A two-helix minibinder against Allobaculum dihydrofolate reductase

The starting design is a 67-residue minibinder that lays two helices against dihydrofolate reductase from Allobaculum. All structures and binding effects described here are computed, and none has been measured.

Target: MIRLDAIAAVGRNGEIGWKGDMPWKRGLKQDLKFFRKVTMKRPVIMGCNTWKSLPGLLPGRLHLVLTSHEINREGVLTFSTVEDCLKWLDAYKKQNVHVPESIALDHGTVFEQPDAFVIGGASIYRAFLPYCSRLILTEIDADFEADTYFPDFDRNQYSRQVLDEQEDGSYHTRHVVWMRTTDPAGEE

Starting design: MTLEELKEILDKLEELSDELIDYADELEENDDDYDEDKRKEFKKMFEAIFMAFMHVEYLLYEAENND

The binder's first helix is acidic where it meets the target: E14 and D18 pair with target K29, and D25 and E28 with target R26. Its second helix presents F46, F50, M51, F53, M54, Y58 and Y61 to a surface running from target R26 across L32, R36 and M40 to the P55–G60 loop. Binder E57 and E62 add salt bridges to target R36 and K41. This design is the first baseline, and any variant that improves on the baseline replaces it.

Trial 1 substitutes E to R at position 57 and Y to F at position 61. The call is that predicted binding falls sharply. The variant cannot be placed reliably, so its contacts are unknown. Arginine would face target R36 with a like charge, and F61 lacks a hydroxyl near target K41; either could matter.

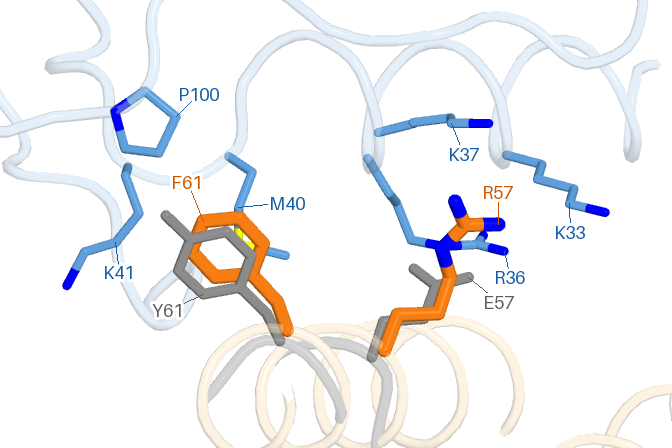
E to R at 57 and Y to F at 61, overlaid on the earlier pose near target R36, M40 and K41, with old side chains gray, new ones orange and target residues blue. Dashes in these pictures mark polar contacts in a single prediction; the text goes by what most predictions agree on, which may be fewer bonds.

Trial 2 makes E to R at position 14 and A to V at position 24. The modelled hold on the target is much weaker, with no dependable pose. A24 only grazes target R26, so the charge reversal opposite target K29 is the more obvious suspect.

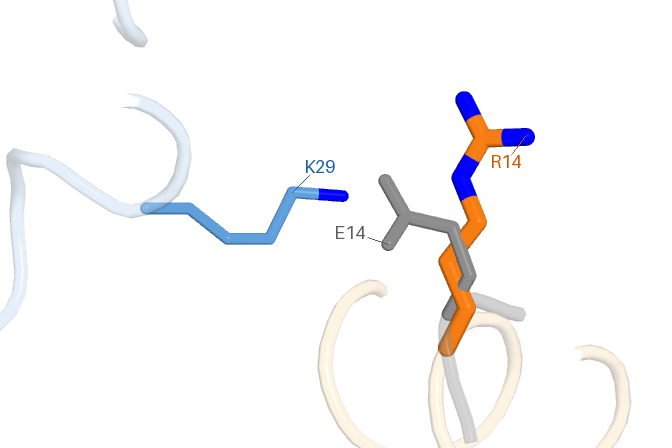
E to R at 14, overlaid on the earlier pose beside target K29.

Trial 3 brings E to Q at position 14 and E to L at position 28. Predicted binding goes far down, and the placement is uncertain. Neither new residue can keep the salt bridges to target K29 and R26, so simply neutralizing these acids may be costly here.

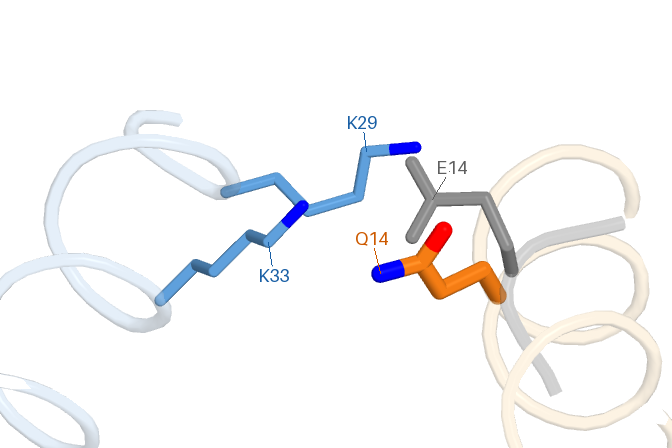
E to Q at 14, overlaid on the earlier pose near target K29 and K33.

Trial 4 pairs K to R at position 43 with Y to F at position 61. This variant is expected to bind much worse and finds no settled position. K43 merely brushes target G20 and D21, while Y61 rests against target M40 and K41. The phenylalanine recurs from trial 1, but neither trial isolates it.

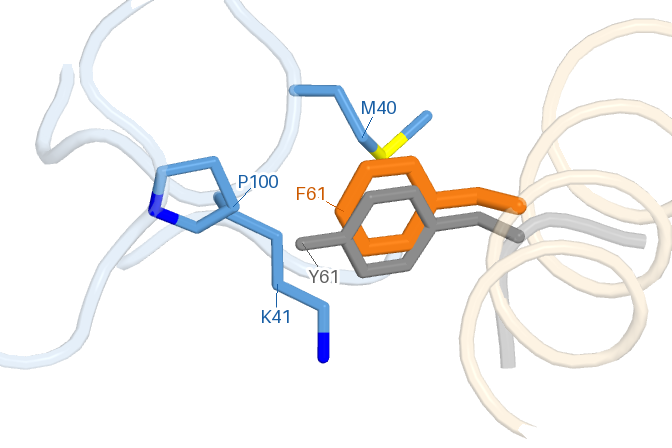
Y to F at 61, with target M40, K41 and P100.

Trial 5 tries L to I at position 3 and A to K at position 24. It is dropped, as computed binding is far poorer. No trustworthy pose emerges. L3 makes no lasting contact with the target, and the new lysine would sit near target R26, where repulsion is plausible.

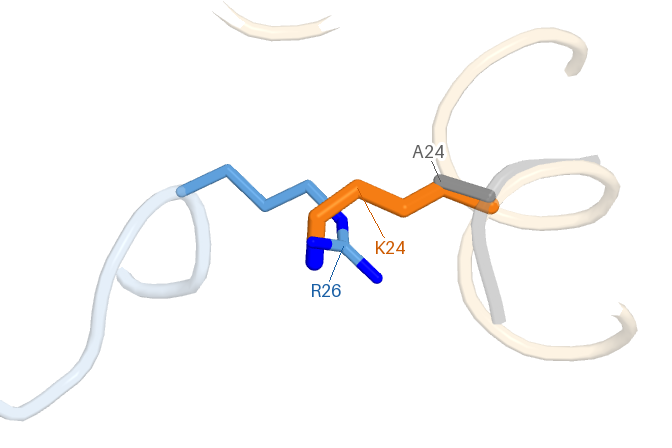
A to K at 24, overlaid on the earlier pose beside target R26.

Trial 6 combines E to R at position 14 with E to K at position 28. Here the prediction is a steep fall in binding, without a credible pose. The partners of target K29 and R26 both turn positive, presumably exchanging attraction for repulsion.

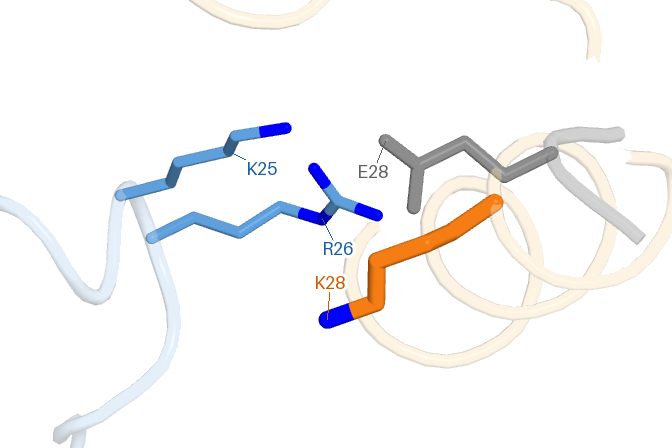
E to K at 28, overlaid on the earlier pose near target K25 and R26.

Trial 7 makes E to M at position 28 and M to D at position 54. The binder's predicted grip is much weaker, and its position is unresolved. Besides giving up the bridge to target R26, the variant puts a carboxylate where methionine nestles among target R36, L58, P59 and R61. Partly burying that charge could be expensive, even near arginines.

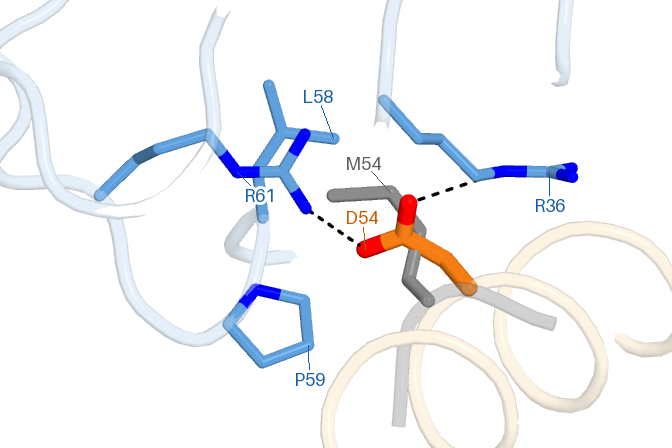
M to D at 54, with target R36, L58, P59 and R61.

Trial 8 substitutes I to Y at position 21 and E to G at position 47. Computed binding goes up greatly, and this becomes the baseline. Isoleucine lay against target K29, whereas tyrosine lies against target R26, whose flat guanidinium group suits an aromatic ring. Glycine gives up most of glutamate's contact with target P55.

The wider interface shifts too. Binder F50 reaches target R26, Y58 hydrogen-bonds to target K41, and D25 switches from target R26 to K25, while E14 and E28 lose their salt bridges. Those bridges are evidently dispensable in this arrangement, though neither substitution can be credited alone.

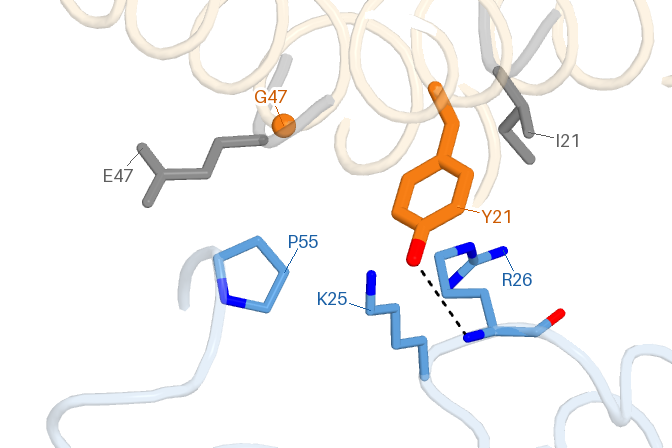
I to Y at 21 and E to G at 47, with the old binder overlaid on the new pose near target K25, R26 and P55.

Trial 9 changes R to E at position 39. The variant is predicted to bind better and becomes the baseline. The arginine had no consistent partner, but glutamate forms a salt bridge with target R26, as suits this basic loop. Binder E14 also finds target K33 and Y21 reaches target K29, while the bridge from D25 to target K25 goes. With one substitution, the attribution is clear.

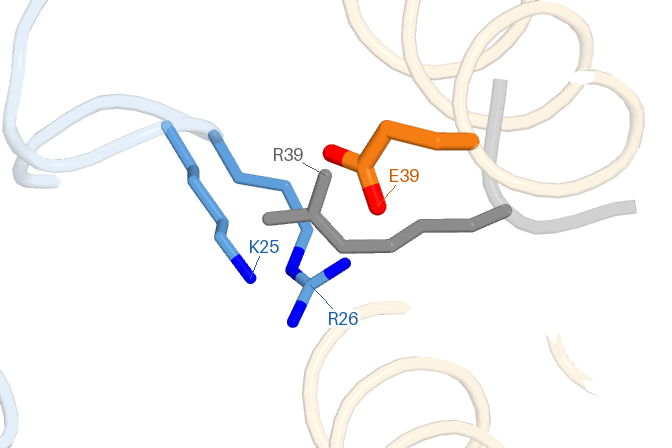
R to E at 39, with the old binder overlaid on the new pose near target K25 and R26.

Trial 10 makes E to Q at position 14 and M to I at position 51. This one is set aside, with much weaker predicted binding. Glutamine loses the bridge to target K33. Isoleucine keeps target P55 and G56 but loses L58, perhaps for lack of methionine's reach, and binder Y58 leaves target P59.

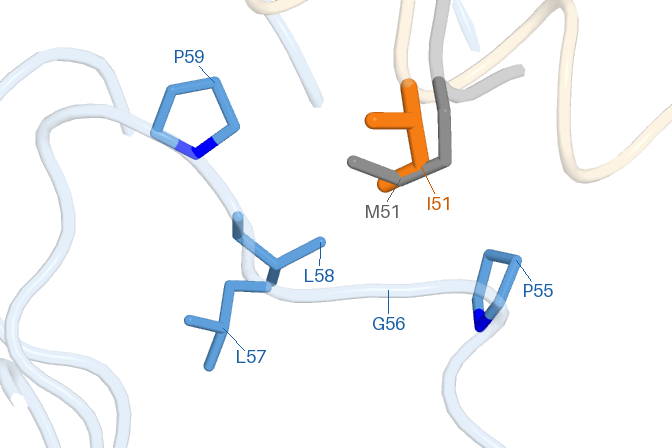
M to I at 51, against the target loop from P55 to P59.

Trial 11 introduces D to P at position 18 and E to D at position 57. The computed verdict is a large drop in binding, with no reliable placement. Proline removes the partner of target K29 and may distort the first helix. Aspartate keeps the charge but could be too short for target R36.

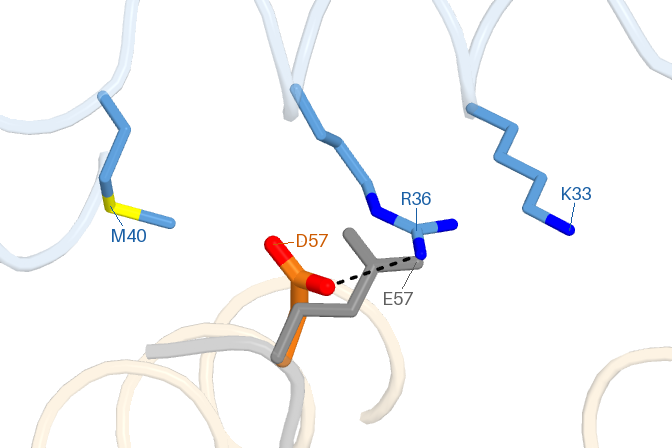
E to D at 57, with target K33, R36 and M40.

Trial 12 substitutes Y to K at position 21 and F to M at position 53. The modelled hold is far weaker. Tyrosine lay against target R26 and K29 and hydrogen-bonded to the R26 backbone, whereas lysine only skims target R26 and G27. Methionine likewise retains little of phenylalanine's contact with target R36. Both sites lose a ring against an arginine, a plausible cost.

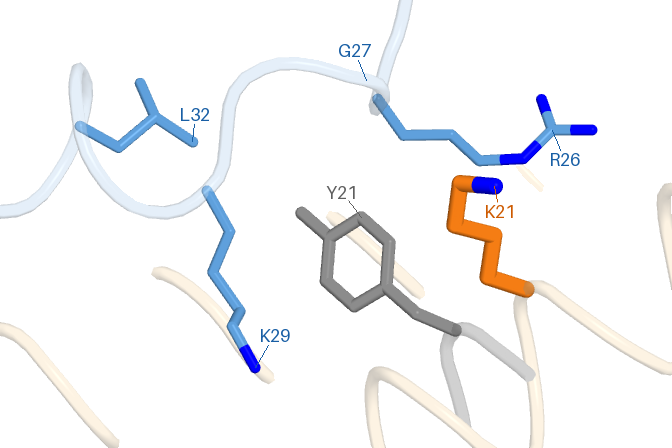
Y to K at 21, with target R26, G27, K29 and L32.

Trial 13 makes E to G at position 57 and Y to M at position 58. Expected binding goes down steeply, and the pose is indeterminate. Glycine cannot pair with target R36 and tends to destabilize helices, while methionine removes the ring lying against target P59 and G60.

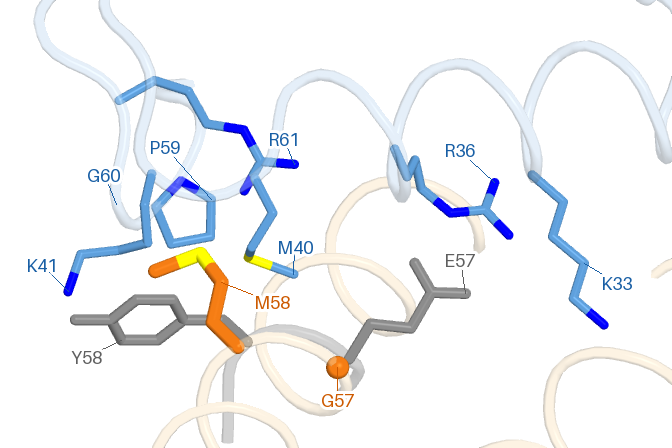
Y to M at 58 and E to G at 57, overlaid on the earlier pose near target R36, P59 and G60.

Trial 14 changes F to Q at position 53. The variant is predicted to bind much worse. Glutamine still contacts target R36 and even adds a hydrogen bond to it, which apparently cannot make up for the phenyl ring.

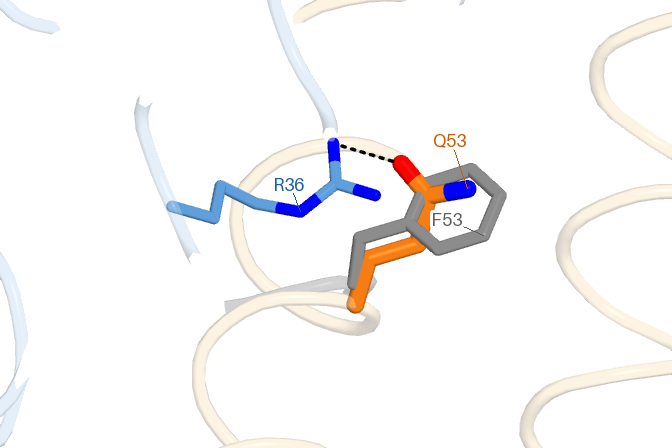
F to Q at 53, beside target R36.

Trial 15 changes F to W at position 53. It is discarded, since computed binding is far weaker. Tryptophan stays against target R36, and binder E57 gains contact with target M40, so the contacts do not explain the loss. Taken with trial 14, this suggests that phenylalanine's particular size and shape matter.

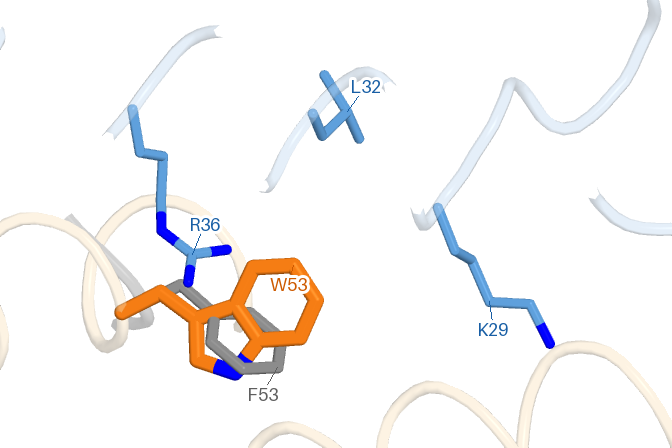
F to W at 53, with target K29, L32 and R36.

Trial 16 substitutes S to W at position 17 and M to A at position 54. The call is that predicted binding rises, and both substitutions are kept. Serine scarcely reached target K29, while tryptophan spreads across target R26, K29 and L32. Alanine retains only target P59 from methionine's contacts. Binder Y21 loses its backbone hydrogen bond, E39 moves to target K25, and K43 comes close to the like charge of target R26. The new ring plausibly outweighs these costs, but the substitutions are not tested separately.

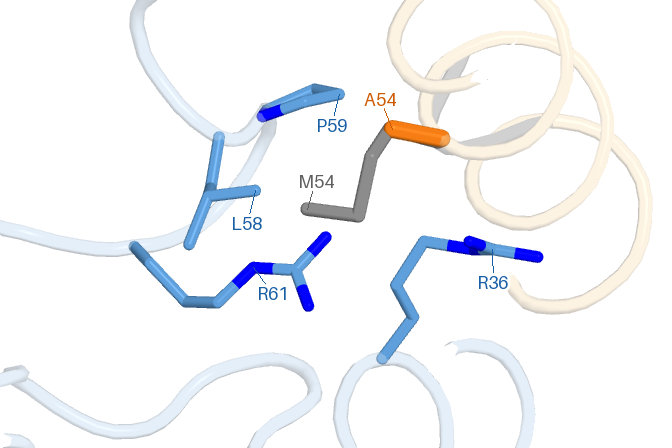
M to A at 54, with target R36, L58, P59 and R61.

That variant is the best overall, with a confidently modelled interface and far stronger predicted binding than the start. It carries W17, Y21, E39, G47 and A54.

Final design: MTLEELKEILDKLEELWDELYDYADELEENDDDYDEDKEKEFKKMFGAIFMAFAHVEYLLYEAENND

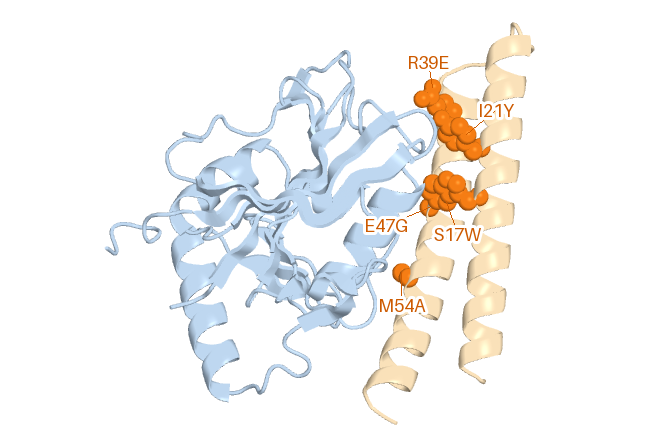
The final complex, with the target pale blue, the binder pale orange and side chains that differ from the start as orange spheres.

For this basic target surface, the predictions favor a binder that combines aromatic rings with well-placed acids. Binder W17, Y21 and F46 surround target R26, and F50 lies against target L32, R36, P55 and L58. Position 53 prefers phenylalanine against target R36 over glutamine or tryptophan. Binder M51, Y58 and Y61 cover the target's P55–G60 loop, M40 and K41, and position 54 can be small and nonpolar, at least alongside W17.

Acids at binder positions 14, 18, 39, 57 and 62 meet target K33, K29, K25, R36 and K41 respectively, although only the glutamate at 39 is tested alone. The paired trials argue, less firmly, against positive charges facing the target's lysines and arginines, aspartate at 54, shortening the side chain at 57, proline within the first helix and removing the tyrosine hydroxyl at 61.